# Designing a minibinder for a four helix bundle protein

The target is a four helix bundle protein from a Candidatus Saccharibacteria bacterium.

Target sequence: MEGNSNDKPARSFKDLRVWQESYKLSIGIYKLCDSFPAHERYGLSSQMCRAAVSVSSNIAEGFGRRSAKEKDQFYSMANGSLTELENQILIARGINYATDKVAEKYLEQCATVHKMLITLQKVNKNRS

Starting binder: MFDVEDLSERSLEALIDKLEEVVERLAKDDKFEDPEEQEEWVEAFREAKEYVREVLERKRRRRQ

Here is the predicted structure of the unmutated complex.
């Protein structure tokens, strides 16, 4: 196996992982919202799905910004969307749209993405 | 790599619409640092959208 063909920067793969995990979270939230009552279609279901997809899209936008300051703003917005989603998962549990087990599963996924975002923000601050 | 087969047709439609919004926003972003990297992100979201659309169409045909 030729070693020279494996010199790709690892940074791009790491950044793709945080996006992949946030996207995976989004799919899970869409699946959860499928079980919600139809009257939530334009209410809680719509809000949760929007918040979930916003996490991944803000990561992509931040990754593409030139300045560390702009990057940090978008990564902070991704964290804000994640916190909004966590609150909405807790609401869904409180009104029995989600079981404690299902809610805990998605809250754990949120925590995983949050840890990755913290790391991304630390790397970004070290660049400035 | 993402399992969308379990989503309802309504959720698949909503996900397609949201992915299209993301594709359009990223494609119009004139402050992206590297145009090749920008295109990679746009294509990743576009490919995800097209995969979800294929799943939706397959479900619609099964429903007849």
């Amino acid at each position: 196996m030729e070693g020279n063909s494996n010199d790709k920067p690892a940074r791009s793969f790491k950044d793709l992982r945080v996006w992949q995990e946030s996207y995976k979270l989004s799919i899970g939230i869409y699946k959860l919202c499928d079980s919600f009552p139809a009257h939530e279609r334009y209410g809680l279901s719509s809000q949760m799905c929007r918040a979930a997809v916003s996490v991944s899209s803000n990561i992509a936008e931040g990754f593409g910004r030139r300045s560390a300051k702009e990057k940090d703003q978008f990564y902070s917005m991704a964290n804000g969307s994640l916190t909004e989603l966590e609150n909405q998962i807790l609401i869904a549990r409180g009104i029995n749209y989600a079981t404690d087990k299902v809610a805990e599963k998605y809250l754990e996924q949120c925590a995983t993405v949050h840890k990755m975002l913290i790391t991304l923000q630390k790397v970004n601050k070290n660049r400035s | 790599m993402f399992d969308v087969e379990d989503l309802s047709e309504r959720s698949l439609e909503a996900l397609i619409d949201k992915l299209e919004e993301v594709v359009e926003r990223l494609a119009k972003d004139d402050k992206f640092e590297d145009p090749e990297e920008q295109e990679e992100w746009v294509e990743a979201f576009r490919e995800a959208k097209e995969y979800v659309r294929e799943v939706l169409e397959r479900k619609r045909r099964r429903r007849q």

All structures and binding outcomes here are computed predictions, with no experiment behind them.

## Along the target's Trp19 and Tyr23

Round 1. The binder's Met1 sits in a loop with no steady target contact. Which way does Met1→Tyr shift affinity?

Result: Neither way; predicted affinity is about unchanged, and the starting design remains the baseline. Tyrosine finds no lasting partner either.

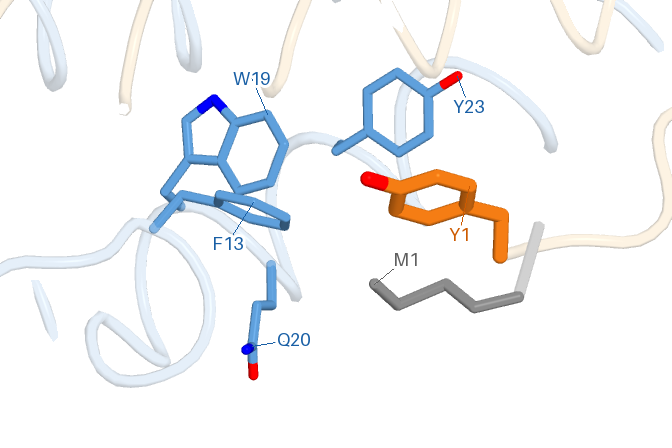
Met1→Tyr, with the old side chain gray, the new one orange, and target Phe13, Trp19, Gln20 and Tyr23 blue. Here and below, any dashes link polar atoms that lie close in one sampled model; the discussion ignores those that don't recur across predictions.

Round 2. The binder's loop residue Ser8 hydrogen-bonds to target Asp34, while Phe45 on its second helix rests against target Trp19. Does Ser8→Arg/Phe45→Asn make the binder stick better?

Result: No, predicted binding is worse, and the baseline stays. The complex cannot be modelled reliably, so the new contacts are unknown, and either replacement could be responsible.

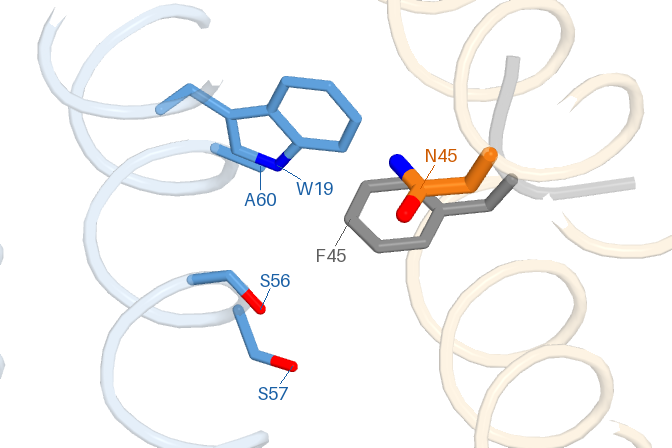
Phe45→Asn, with target Trp19, Ser56, Ser57 and Ala60.

Round 3. Val52, on the binder's second helix, only grazes target Tyr23. What happens to binding with Val52→His?

Result: Binding probably improves, and His52 joins the baseline. It hydrogen-bonds to target Tyr23, which valine's side chain cannot do. That may explain the gain, though contacts also shift elsewhere.

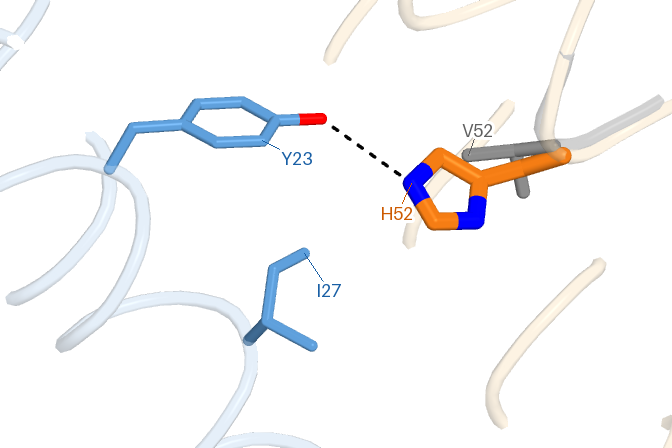
Val52→His, with target Tyr23 and Ile27.

Round 4. Binder Phe45 now lies against target Trp19 and Ala60. Is a colleague right to think that Phe45→Tyr weakens binding?

Result: No, predicted binding is stronger, and Tyr45 is kept. The ring still meets target Trp19 and adds a hydrogen bond to it, so the new hydroxyl plausibly helps. The gain comes even though binder His52 loses its hydrogen bond.

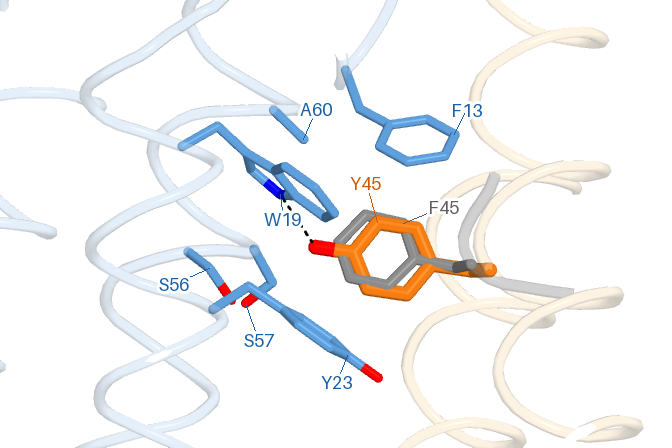
Phe45→Tyr, with target residues including Trp19, Ser56 and Ala60.

## The first helix and the connecting loop

Round 5. Leu15, on the binder's first helix, nestles against target Ile27 and Tyr30. In which direction does Leu15→Ile move affinity?

Result: Sharply downward in the prediction, so Leu15 stays. Isoleucine touches target Tyr30 but misses Ile27. Both side chains are hydrophobic and equal in size, which suggests that branching nearer the backbone spoils the fit.

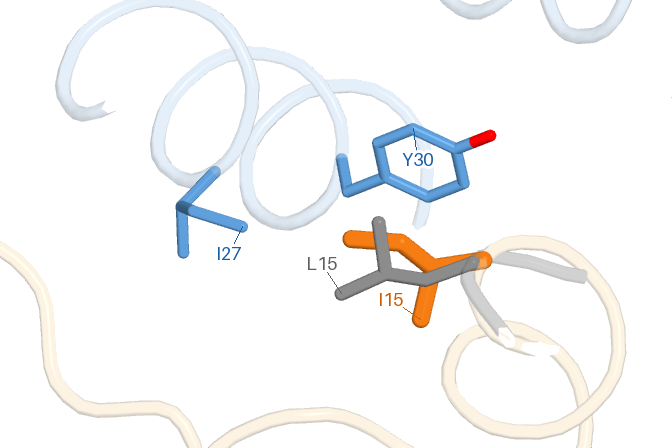
Leu15→Ile, with target Ile27 and Tyr30.

Round 6. One turn along, binder Lys18 touches target Val53. In your view, does Lys18→Gln tighten binding?

Result: Yes, modelled binding improves, and Gln18 enters the baseline. It touches target Arg50 and Val53 and hydrogen-bonds to target Tyr30, although that bond does not persist in later designs. Binder Glu21 also gains a salt bridge to target Arg50. Removing a positive charge near this arginine probably helps.

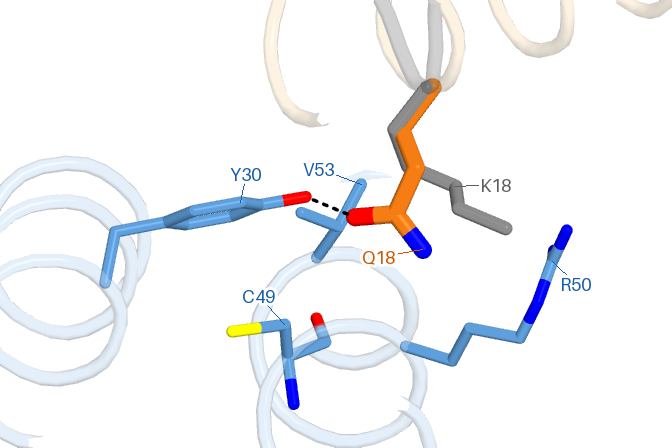
Lys18→Gln, with target Tyr30, Arg50 and Val53.

Round 7. Phe32, in the loop between the binder's helices, lies over target Gly64. What becomes of binding with Phe32→Arg?

Result: It is predicted to deteriorate greatly, and Phe32 stays. Arginine hardly reaches the glycine, and the backbone hydrogen bond between binder Glu33 and target Gly64 disappears. A flat ring may suit the surface that glycine leaves exposed, holding the loop in place.

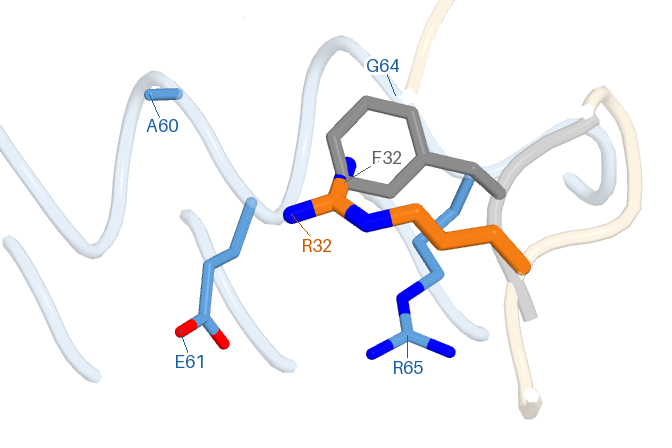
Phe32→Arg, with target Glu61, Gly64 and Arg65.

## Around the target's Arg41, Arg65 and Phe13

Round 8. On the binder's first helix, Arg10 touches the like-charged target Arg41; on its second, Ala44 touches target Phe13. Is it true that Arg10→His/Ala44→Leu binds more poorly than the baseline?

Result: No, it is predicted to bind more strongly, and both replacements carry forward. His10 keeps the contact with target Arg41 without the charge conflict, while Leu44 reaches target Trp19 as well as Phe13. Less repulsion, more hydrophobic contact or both could account for the gain.

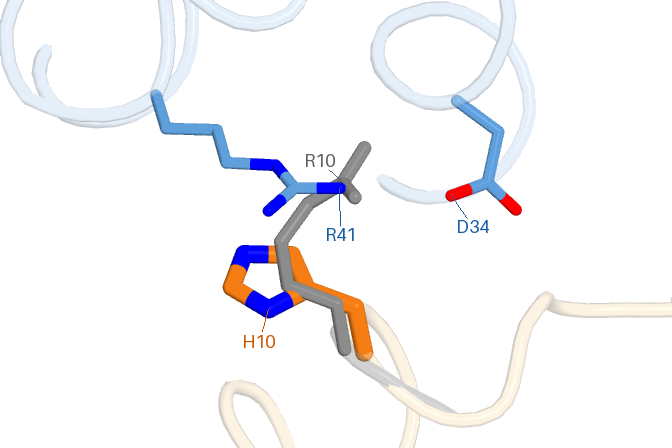
Arg10→His, with target Asp34 and Arg41.

Round 9. The binder's loop residue Asp29 forms a salt bridge with target Arg65 but sits near the negative target Glu61. Which way does Asp29→Ser send affinity?

Result: Downward; affinity likely drops, and Asp29 stays. Serine only brushes those residues, suggesting that the salt bridge is worth more than the repulsion costs.

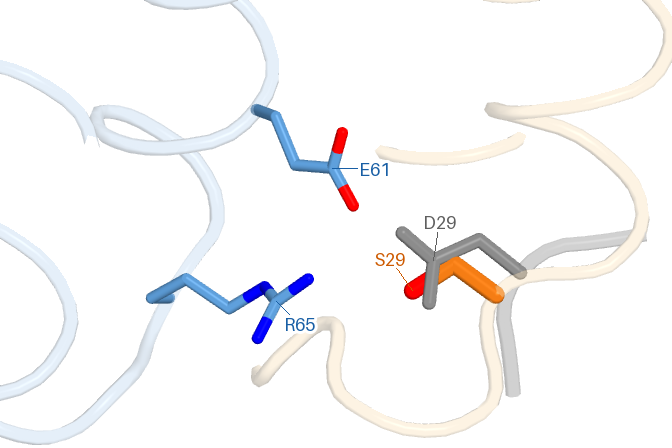
Asp29→Ser, with target Glu61 and Arg65.

Round 10. Glu40, on the binder's second helix, leans on target Phe13. Does Glu40→Gly give a better hold?

Result: Yes, predicted binding improves, and Gly40 joins the baseline. Glycine has little contact with target Phe13, and nothing new forms to explain the gain. Removing a charge beside the aromatic ring is one possible reason.

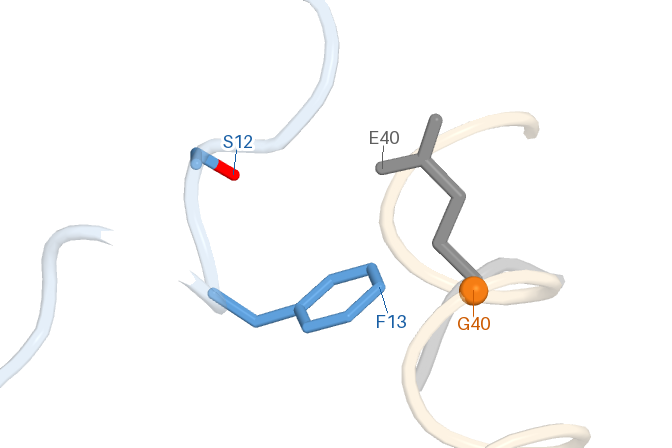
Glu40→Gly, with target Ser12 and Phe13.

Round 11. Binder Leu44 sits against target Phe13 and Trp19. How does binding respond to Leu44→Glu?

Result: It probably deteriorates, so Leu44 stays. Glutamate touches the same rings, but placing its charge against them likely costs favorable interactions with water.

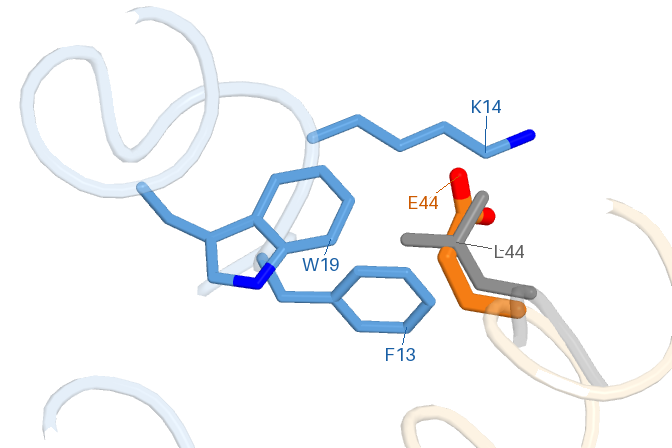
Leu44→Glu, with target Phe13, Lys14 and Trp19.

## The connecting loop and its flanking helices

Round 12. The binder's own Asp34, in the loop, has no steady target partner, while its Tyr45 rests on target Trp19 and now hydrogen-bonds to both that residue and target Ser56. A colleague expects Asp34→Glu/Tyr45→Val to weaken binding. Do you agree?

Result: The prediction backs your colleague by a wide margin, and the baseline stands. Glu34 finds no partner, and Val45 loses the hydrogen bonds and most contact with target Trp19. Losing tyrosine is the likelier cause, though neither replacement is tested alone.

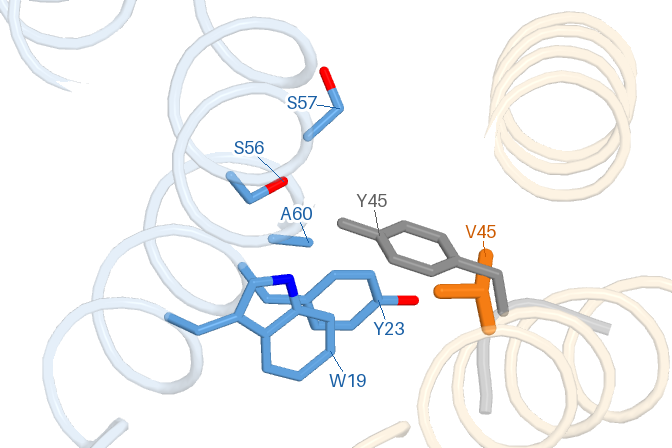
Tyr45→Val, with target residues including Trp19 and Ser56.

Round 13. The binder's loop residue Lys31 lies alongside target Arg65. Where does Lys31→Asp take affinity?

Result: Affinity likely stays about the same, and Lys31 remains. Aspartate touches the arginine without forming a salt bridge, which may be why reversing the charge brings no gain.

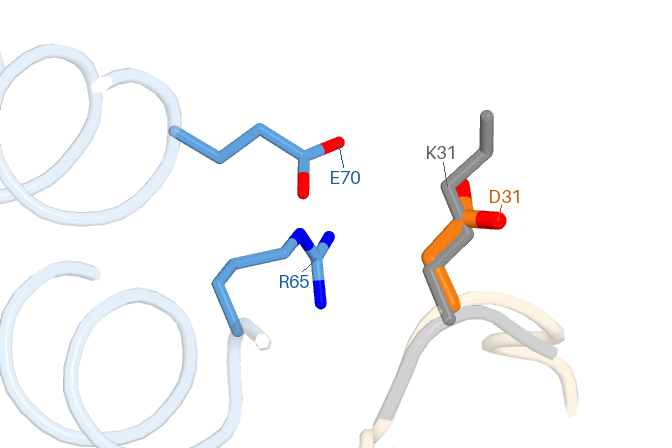
Lys31→Asp, with target Arg65 and Glu70.

Round 14. Val22, on the binder's first helix, meets target Ser57. Does Val22→Ile help the binder stick?

Result: No, predicted binding stays roughly where it is, and Val22 remains. Isoleucine meets the same serine, so its extra carbon seems to add little.

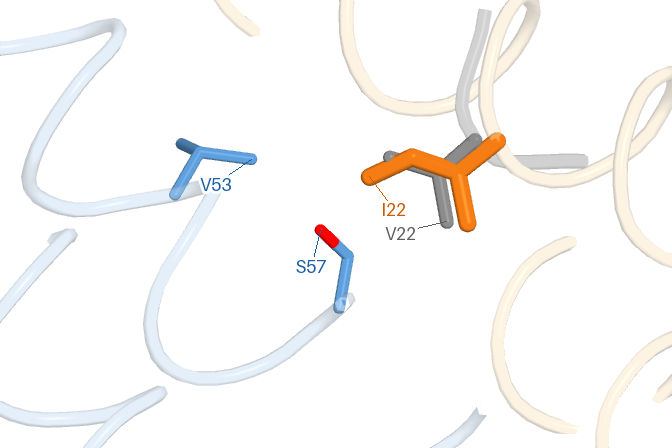
Val22→Ile, with target Val53 and Ser57.

Round 15. Leu26, on the binder's first helix, skims target Glu61, and Glu50, on its second, makes no steady target contact. What happens with Leu26→Phe/Glu50→Asp?

Result: Binding probably stays level, and neither replacement is kept. Phe26 reaches target Ser57, Ala60 and Glu61, while Asp50 stays unpartnered. Binder Arg25 loses its close fit against target Glu61, perhaps offsetting the added contact.

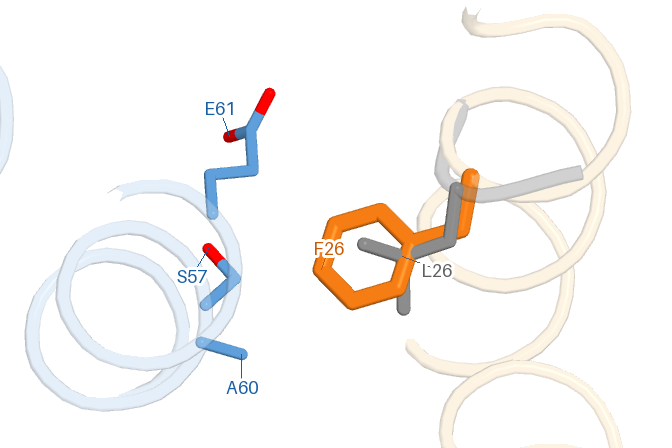
Leu26→Phe, with target Ser57, Ala60 and Glu61.

Round 16. Binder Gln18 touches target Arg50 and Val53, and binder Leu44 touches target Phe13 and Trp19. Is your colleague right to suspect that Gln18→Arg/Leu44→Ala binds more poorly?

Result: Yes, computed binding is weaker, and the baseline holds. Arg18 keeps those neighbors but puts a positive charge beside target Arg50, while Ala44 no longer reaches target Trp19. Either or both may contribute.

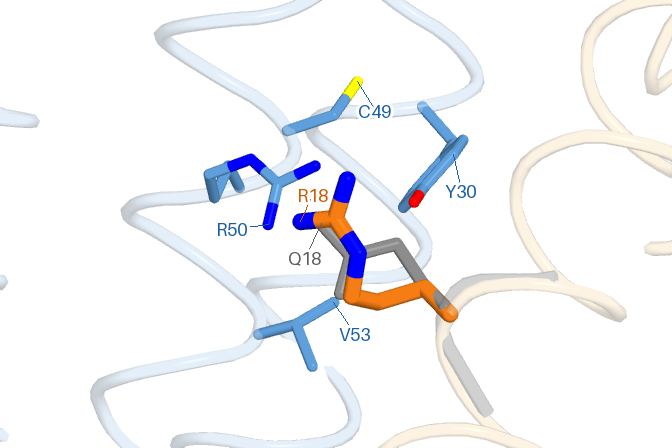
Gln18→Arg, with target Tyr30, Arg50 and Val53.

Round 17. Trp41, on the binder's second helix, spans target Phe13, Trp19 and Ala60. In which direction does Trp41→Val shift affinity?

Result: Downward; affinity likely drops, and Trp41 stays. Valine reaches only target Phe13 and seems too small to cover this hydrophobic patch.

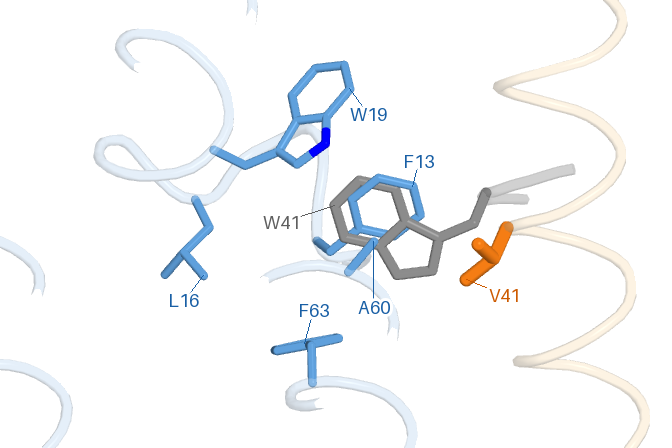
Trp41→Val, with target residues including Phe13, Trp19 and Ala60.

## The whole interface

The best design is the baseline from round 10, carrying Arg10→His/Lys18→Gln/Glu40→Gly/Ala44→Leu/Phe45→Tyr/Val52→His. It is predicted to bind far better than the starting binder, and its interface is modelled with confidence.

Final binder: MFDVEDLSEHSLEALIDQLEEVVERLAKDDKFEDPEEQEGWVELYREAKEYHREVLERKRRRRQ

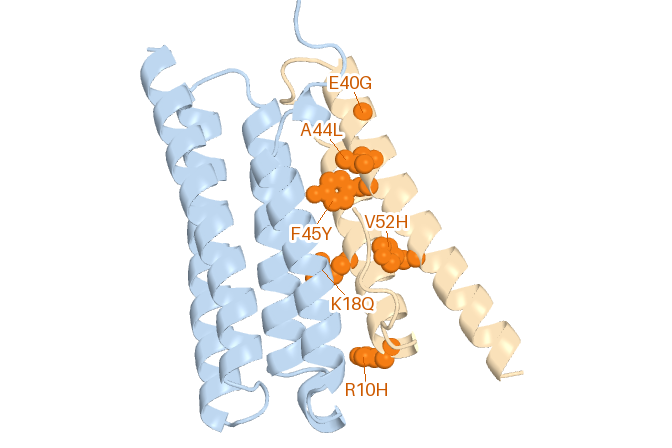
The final complex, with the target pale blue, the binder pale orange and the replaced side chains as orange spheres.

The predictions favor large hydrophobic or aromatic side chains at binder positions 41, 44 and 45. Trp41 and Leu44 cover target Phe13 and Trp19, while Tyr45 adds hydrogen bonds to target Trp19 and Ser56. They also favor leucine at binder position 15, against target Ile27 and Tyr30, and phenylalanine at 32, over target Gly64.

Among the binder's polar positions, they favor neutral glutamine at 18 near target Arg50 and aspartate at 29 beside target Arg65. Glycine at 40 and histidine at 52 help for less certain reasons, and histidine at 10 is supported only together with Leu44. The final model also has binder Ser8 and Ser11 hydrogen-bonded to target Asp34, and binder Glu21 and Arg25 paired with target Arg50 and Glu61 respectively, though none is tested alone.

In the binder, the predictions argue against shrinking the aromatic side chains, using isoleucine at 15, giving up the salt bridge at 29, placing positive charge at 18 or 32, and placing glutamate at 40 or 44 beside target Phe13.